# Shaping an antibody Fv against 7,8-dihydroneopterin aldolase

The surface covered in this study belongs to 7,8-dihydroneopterin aldolase from a Gemmatimonadota bacterium. It consists of helices and adjoining loops that mix charged, polar and hydrophobic side chains. All structures and binding outcomes here were computed, and none was measured.

Target sequence: MSELARITLSDMGVMGFHGHLAAEKELGQRFELDVELYVDVDAAGESDNLDDAVNYEKVYKLVESIVADNRFNLLEALATEIADTVYEEFDVEGLTLRIRKPHVPYCPNLGHVEIEVERGRTAE

Starting Fv: VH: EVQLVQSGPELKKPGASVKVSCKASGYTFTDYGINWVRQAPGQGLEWMGWILPFSGITTYADDFKGRFVFSLDTSVSTAYLQISSLKAEDTAVYYCERGGVESNWGQGTLVTVSS VL: DIQVTQSPSSLSASVGDRVTITCITSTDVRSNINWYQQKPGKVPKLLISGANYLLPGVPSRFSGSGSGTDFTLTISSLQPEDVATYYCLQNKRLRGTFGQGTKVEIK

The predicted pose of the binder on its target:
């Protein structure tokens, strides 16, 4: 079993128009995301070649565009779309995606709601 | 005031190439993907593919892998569609469309392929 | 590529009629469906985003519903200016597929 390295994109803030309420779809809000990419440590380490490594700048920009360019009713649907797209487009062993929604209607003292999804091989 | 302005109509012979341009204004070009859409005379819309200007990530629909190439010049906020080895069935209006939560379409470019 | 079957391919109805257009996808696309209107000689116009969100400026007689594989565009009371061809587009995972279109005419 090959050893995995983890690349973490942390605290990505993106304006998006997701939610089931009309105000959320019209006005938007700032979502915060983490993306963990699990890659084969031997492949990237041996070549020291950018073309052989996962380009996390491209992952960042793709995730940003998905959040900004779509409307979903449910945070789970947005998370699934991001995770599936990144997993399909990039050659990673696995990924973990977290999305935080900072403003929860009718729950004023709640700091945020977070959804976490996984694809492929993650740690362990 | 988002505008996508496409190059003018083209008349080509089979086997030639054409390059359609789509110049964007009124927004930050690199923030949104550009879709390319074909509509043959009297027919429906066909999604050809998508390009994300900042990253260069491209996706082509299955029927458009090969002779159809998307490209960009971010210095002039312009997307391009190049079609090589033109065939009569390539005769159509080609649209660029800015993706996102609001949709903006170019005016279309008629490409006519005729001997 | 995900297949999209739109029905009917054409319809003719009277002013004031309720019109329903359906769009069925070959796989689950969740809510990744947009609806477009194209009037003769014009560029397409986005009416509905994310299956059910009506864009600003679109008349309230238009509505969208559905999730998964079955989607519907409804015009609650057809008006003369609604004569157009209507398209659904699935756009799951950055890959689009248009339905074949539904031409709507007034009797």
């Amino acid at each position: 079993m090959s050893e995995l390295a983890r690349i973490t994109l942390s605290d990505m803030g993106v304006m998006g128009f997701h939610g089931h309420l009309a105000a959320e779809k019209e006005l938007g809000q700032r979502f915060e995301l983490d993306v963990e990419l699990y890659v084969d440590v031997d492949a990237a380490g041996e070549s020291d070649n950018l073309d052989d490594a996962v380009n996390y700048e491209k992952v960042y920009k793709l995730v940003e565009s998905i959040v900004a360019d779509n409307r979903f009713n449910l945070l789970e649907a947005l998370a699934t779309e991001i995770a599936d797209t990144v997993y399909e487009e990039f050659d990673v062993e696995g990924l973990t995606l977290r999305i935080r929604k900072p403003h929860v209607p009718y729950c004023p003292n709640l700091g945020h709601v977070e959804i976490e999804v996984e694809r492929g091989r993650t740690a362990e | 005031e988002v505008q996508l302005v496409q190059s003018g109509p083209e008349l080509k012979k089979p086997g030639a190439s054409v390059k359609v341009s789509c110049k964007a204004s009124g927004y930050t070009f690199t923030d949104y993907g550009i879709n390319w859409v074909r509509q043959a005379p009297g027919q429906g819309l066909e999604w050809m593919g998508w390009i994300l200007p900042f990253s260069g990530i491209t996706t082509y629909a299955d029927d458009f892998k090969g002779r159809f190439v998307f490209s960009l010049d971010t210095s002039v906020s312009t997307a391009y569609l190049q079609i090589s080895s033109l065939k009569a069935e390539d005769t159509a209006v080609y649209y660029c469309e800015r993706g996102g939560v609001e949709s903006n379409w170019g005016q279309g470019t008629l490409v006519t392929v005729s001997s | 590529d995900i297949q999209v079957t739109q029905s009917p391919s054409s319809l003719s109805a009277s002013v004031g009629d309720r019109v329903t257009i359906t769009c069925i996808t070959s796989t689950d696309v969740r809510s990744n469906i947009n609806w477009y209107q194209q009037k003769p000689g014009k560029v397409p116009k986005l009416l509905i985003s994310g299956a059910n969100y009506l864009l600003p400026g679109v008349p309230s007689r238009f509505s969208g519903s559905g999730s998964g594989t079955d989607f519907t565009l409804t015009i609650s009371s057809l008006q003369p200016e609604d004569v157009a061809t209507y398209y659904c587009l699935q756009n799951k995972r950055l890959r689009g597929t248009f339905g074949q279109g539904t031409k709507v005419e007034i009797k």

Numbering is sequential along each chain, and residues without a heavy-chain or light-chain label belong to the target. Each design was made from the best one so far, called the parent, and compared with it.

## Design 1

Light-chain asparagine 32 was changed to leucine. The starting Fv could not be placed reliably on the target, so the asparagine's contacts were unknown.

Computed binding rose sharply, and this design became the parent. The leucine packed against Asn70, Phe72 and Glu81, suggesting that a nonpolar side chain beside the phenylalanine ring helped seat the antibody.

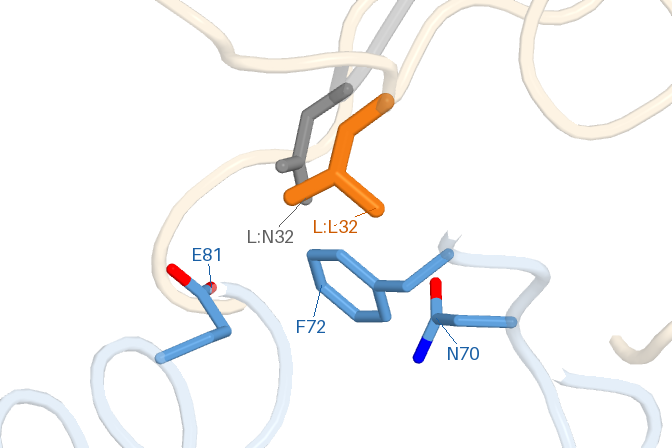
Light-chain asparagine 32 (gray) to leucine (orange), with target Asn70, Phe72 and Glu81 (blue). In every panel, a dashed line is a polar contact in that particular model; the text counts only contacts that most of the models share.

## Design 2

Heavy-chain glycine 100, which grazed Asp69, was changed to serine. Predicted affinity hardly moved, and the parent stayed. The serine also only brushed Asp69, its hydroxyl apparently adding little.

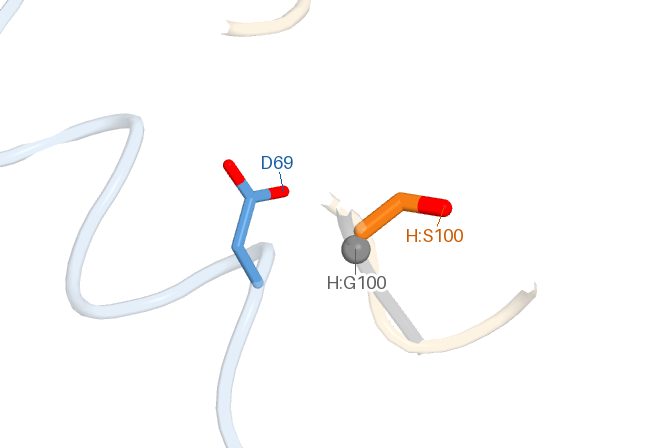
Heavy-chain glycine 100 to serine, beside target Asp69.

## Design 3

Two light-chain swaps came together: arginine 30 to histidine and asparagine 91 to histidine. The arginine had lain against Ala77 and Thr80 and formed a salt bridge with Glu81; the asparagine had hydrogen-bonded to Asn70.

The calculation favored the pair, and both were kept. Light-chain His30 rested on Phe72 and Ala77, while light-chain His91 preserved the bond to Asn70. Heavy-chain Trp50 lost contact with Leu62. Ring packing on Phe72 may have outweighed the lost salt bridge, but neither swap was tested alone.

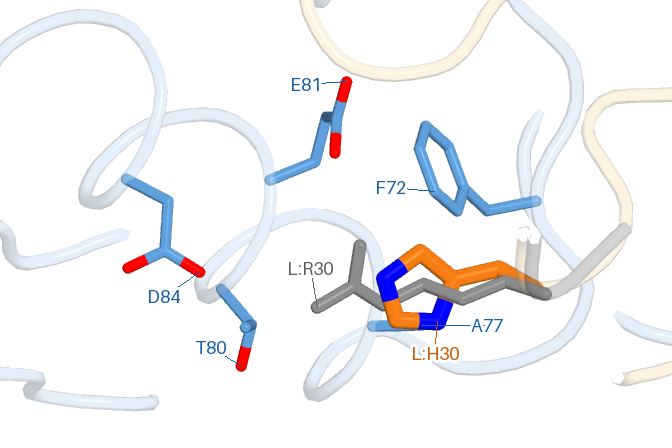
Light-chain arginine 30 to histidine, with target Phe72, Ala77, Thr80 and Glu81.

## Design 4

Light-chain leucine 32 went to proline and light-chain tyrosine 53 to methionine. The leucine had touched Asn70, Phe72 and Glu81, and the tyrosine Lys25, Glu26 and Arg71.

This was expected to be a far weaker binder and was discarded. No dependable complex emerged. Proline may have distorted its loop, or the aromatic ring may have been missed.

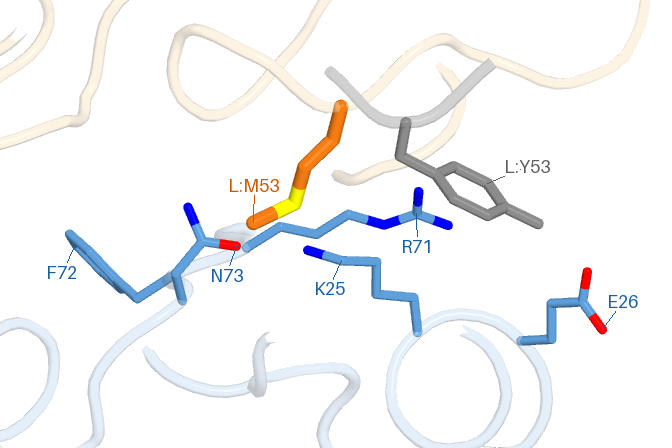
Light-chain tyrosine 53 to methionine, with target Lys25, Glu26 and Arg71.

## Design 5

Heavy-chain isoleucine 57, lying against Leu62 and Glu89, was changed to asparagine. Light-chain serine 49, a framework residue hydrogen-bonded to Arg71, went to aspartate.

Computed binding stayed level, so neither swap was kept. The aspartate formed a salt bridge with Arg71, while the asparagine merely skimmed Lys58 and Phe90. Polar gains, including some elsewhere, may have offset lost packing.

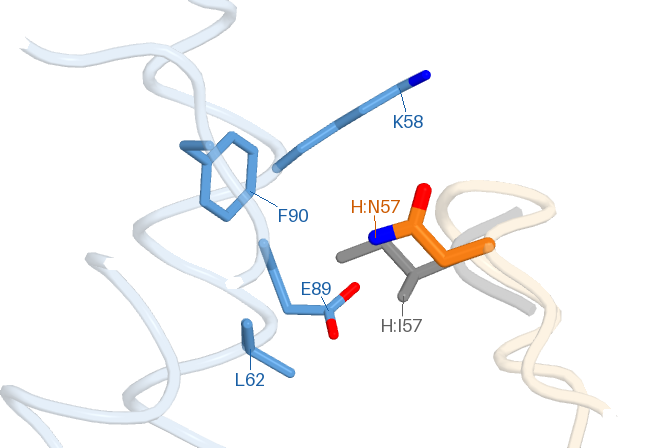
Heavy-chain isoleucine 57 to asparagine, with target Lys58, Leu62, Glu89 and Phe90.

## Design 6

Light-chain serine 49 was changed to glycine and light-chain glycine 50 to alanine. The serine had hydrogen-bonded to Arg71, which its neighbor scarcely reached.

The pair was expected to reduce affinity greatly and was dropped. The alanine packed against Arg71, but the new glycine made no lasting contact, and light-chain His30 left Phe72. Those losses plausibly outweighed new hydrogen bonds elsewhere.

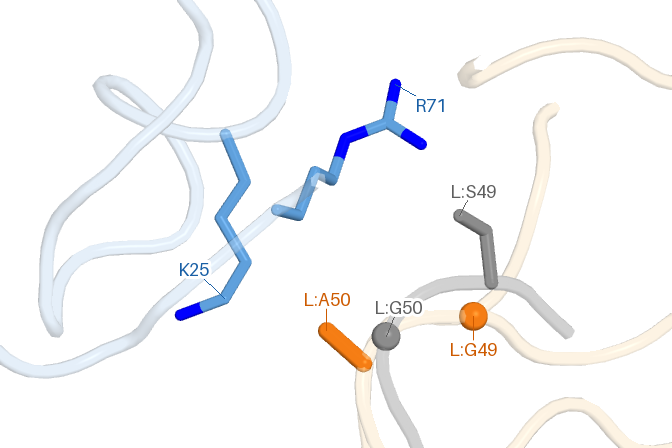
Light-chain serine 49 to glycine and glycine 50 to alanine, with target Lys25 and Arg71.

## Design 7

Heavy-chain phenylalanine 54, resting on Lys61, was changed to histidine. The calculation had no clear preference, and the parent stood. Histidine made the same contact, so either flat ring seemed to suit the lysine's long side chain.

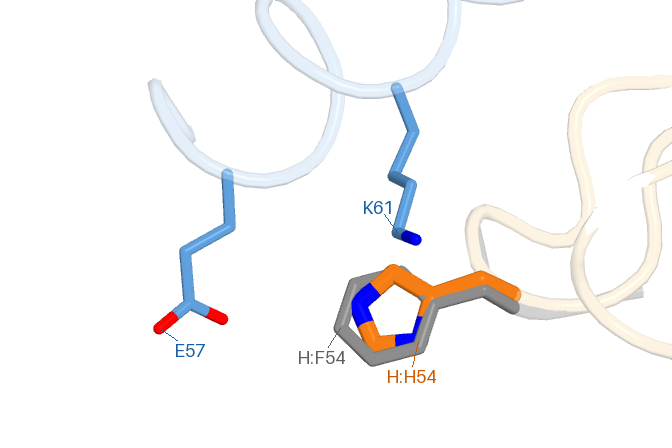
Heavy-chain phenylalanine 54 to histidine, with target Glu57 and Lys61.

## Design 8

Light-chain leucine 32, nestled against Asn70, Phe72 and Glu81, was returned to asparagine.

Computed binding fell steeply, so leucine stayed. Of those partners, asparagine retained only Phe72. This single swap reinforced the inference from Design 1 that the site preferred a hydrophobic side chain to an amide, which is costly to remove from water.

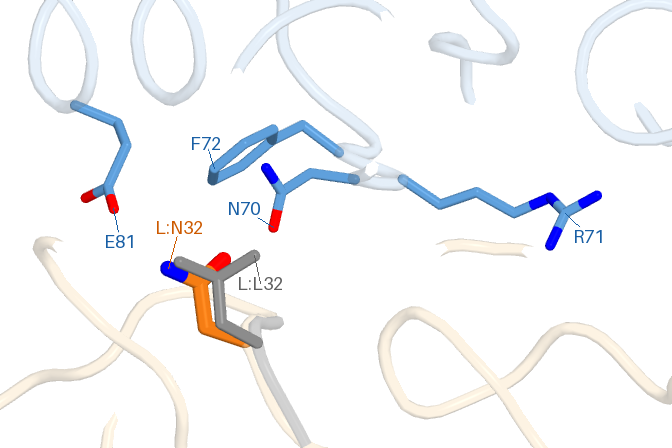
Light-chain leucine 32 to asparagine, with target Asn70, Arg71, Phe72 and Glu81.

## Design 9

Light-chain serine 49 went to tryptophan and light-chain arginine 93 to lysine. The serine had hydrogen-bonded to Arg71. The arginine had made salt bridges with Asp84 and Glu88 and a backbone hydrogen bond with Glu81.

The calculation strongly disfavored this design, and it was set aside. Tryptophan lay against Asn70 and Arg71 without the hydrogen bond, and lysine lost the bridge to Asp84. Packing shifted elsewhere too, with light-chain His30 again leaving Phe72. Either swap could have been responsible.

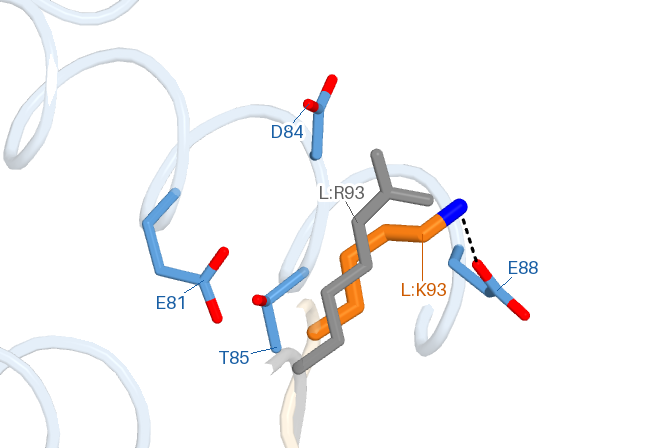
Light-chain arginine 93 to lysine, with target Glu81, Asp84, Thr85 and Glu88.

## Design 10

Heavy-chain threonine 59, which had no consistent target contact, was changed to methionine. The swap was expected neither to help nor to hurt, and the parent remained. Methionine reached Glu89, heavy-chain Ile57 met Lys58, and light-chain Arg95 paired with Glu89. These gains left the flat outcome unexplained.

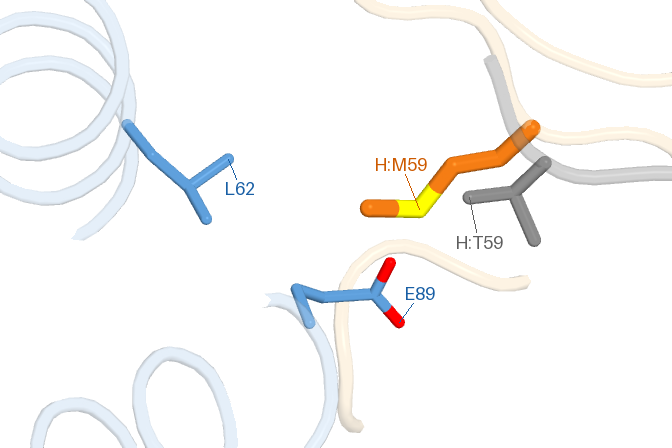
Heavy-chain threonine 59 to methionine, with target Leu62 and Glu89.

## Design 11

Light-chain tyrosine 53, spanning Lys25, Glu26 and Arg71, was changed to leucine.

A much weaker binder was predicted, and tyrosine was retained. Leucine touched Lys25 and Arg71 but missed Glu26. The longer, hydroxyl-tipped ring probably fitted this charged patch better, consistent with Design 4.

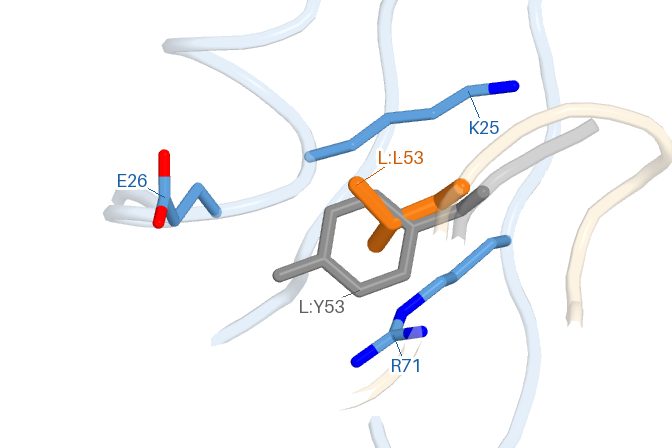
Light-chain tyrosine 53 to leucine, with target Lys25, Glu26 and Arg71.

## Design 12

Heavy-chain glycine 99, in CDR-H3 and lacking a stable target partner, was changed to lysine.

The swap was expected to enhance affinity and was carried forward. Lysine hydrogen-bonded to Asn70, its length presumably closing a gap. Heavy-chain Leu52 also met Leu62, and heavy-chain Asp31 formed a salt bridge with Lys61, though it came near the like-charged Glu64.

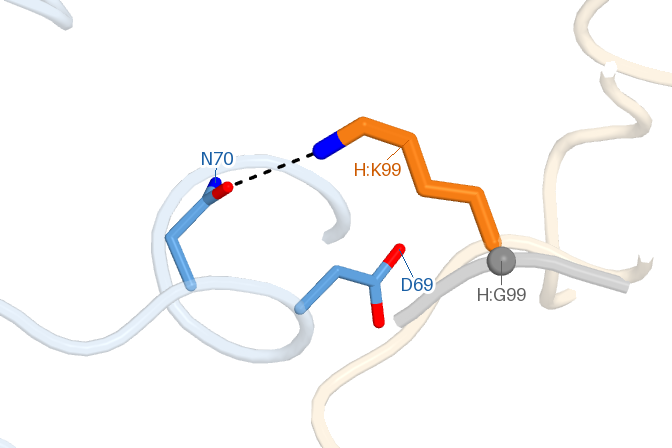
Heavy-chain glycine 99 to lysine, with target Asp69 and Asn70.

## Design 13

Heavy-chain glycine 100, still just brushing Asp69, was changed to phenylalanine.

Computed binding went down, and glycine stayed. The ring only skimmed Ala68 and Asp69, while heavy-chain Lys99 lost its bond to Asn70. Since serine had been tolerated earlier, bulk was the likely problem.

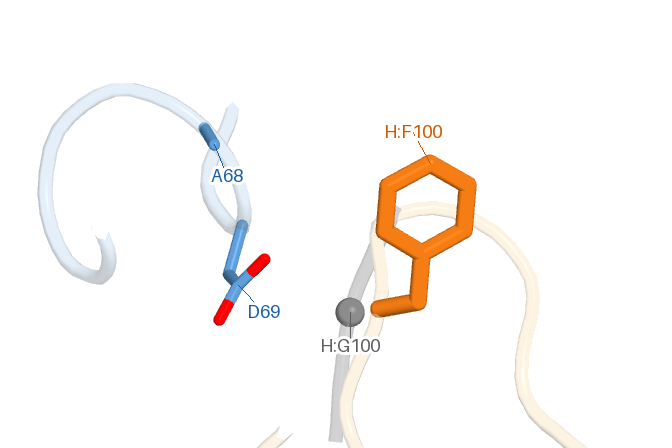
Heavy-chain glycine 100 to phenylalanine, with target Ala68 and Asp69.

## Design 14

Heavy-chain lysine 99, hydrogen-bonded to Asn70, was changed to threonine.

This swap was expected to hurt and was not kept. Threonine bonded to Asp69 instead, and the other contacts gained in Design 12 disappeared. A hydrogen bond alone apparently could not replace lysine's reach or positive charge.

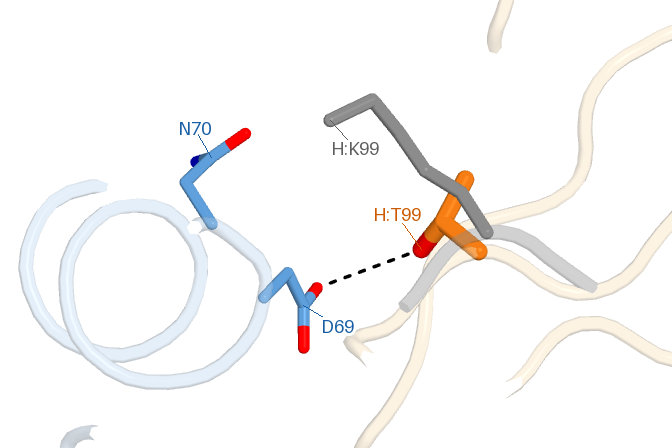
Heavy-chain lysine 99 to threonine, with target Asp69 and Asn70.

## Design 15

Heavy-chain threonine 59, still without a regular target partner, was again changed to methionine.

Computed binding went up, and the swap was kept. Methionine only grazed Glu89, but heavy-chain Ile57 met Lys58, and heavy-chain Lys99 gained a hydrogen bond to Ser65 and a salt bridge with Asp69. Heavy-chain Asp31 left both Lys61 and Glu64, and heavy-chain Leu52 left Leu62. This parent differed from that of Design 10 only by heavy-chain Lys99, so the benefit was probably indirect and dependent on that lysine.

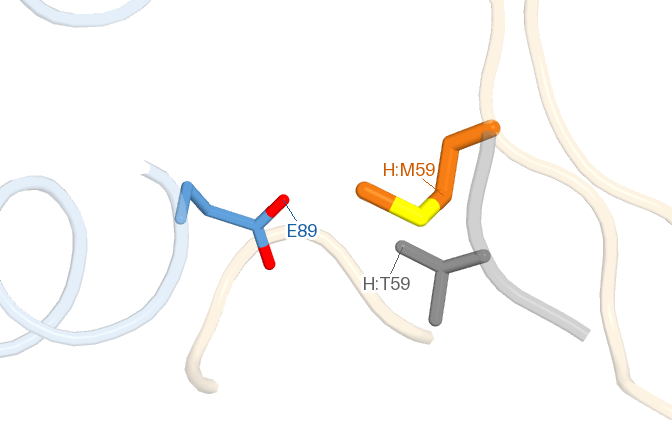
Heavy-chain threonine 59 to methionine, beside target Glu89.

## What the predictions favored

Design 15 was the best overall, with a confidently modelled interface and far stronger predicted binding than the start. It carried light-chain His30, Leu32 and His91 and heavy-chain Met59 and Lys99.

Final Fv: VH: EVQLVQSGPELKKPGASVKVSCKASGYTFTDYGINWVRQAPGQGLEWMGWILPFSGITMYADDFKGRFVFSLDTSVSTAYLQISSLKAEDTAVYYCERKGVESNWGQGTLVTVSS VL: DIQVTQSPSSLSASVGDRVTITCITSTDVHSLINWYQQKPGKVPKLLISGANYLLPGVPSRFSGSGSGTDFTLTISSLQPEDVATYYCLQHKRLRGTFGQGTKVEIK

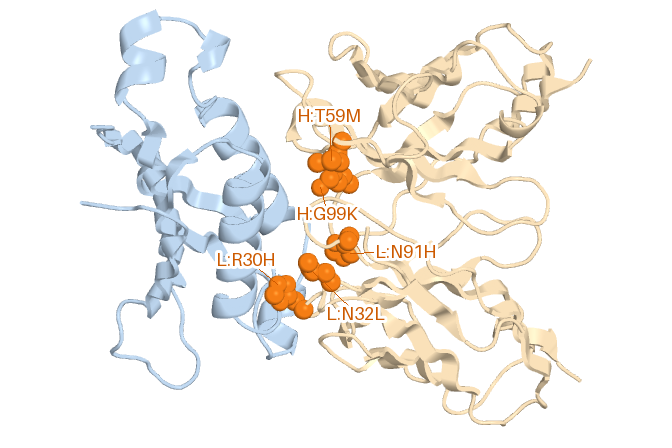
The final complex, with the target pale blue, the binder pale orange and side chains changed from the start as orange spheres.

The predictions favored a close fit around the target's Asp69 to Phe72 stretch. Single swaps supported a hydrophobic light-chain Leu32 against Phe72, an aromatic light-chain Tyr53 across Lys25, Glu26 and Arg71, and a long, positive heavy-chain Lys99 near Asp69. Heavy-chain Met59 was favored only alongside that lysine.

Paired swaps pointed more tentatively to histidines at light-chain 30 and 91, a polar partner for Arg71 at light-chain 49, and arginine at light-chain 93 facing the acidic Glu81, Asp84 and Glu88. Heavy-chain Val101 and light-chain Leu94 supplied further nonpolar packing but were never varied.

The calculations argued against asparagine at light-chain 32, an aliphatic replacement at light-chain 53, a short side chain at heavy-chain 99 and a bulky ring at heavy-chain 100. Proline at light-chain 32 and glycine or tryptophan at light-chain 49 also looked worth avoiding, although each was tried only beside another swap.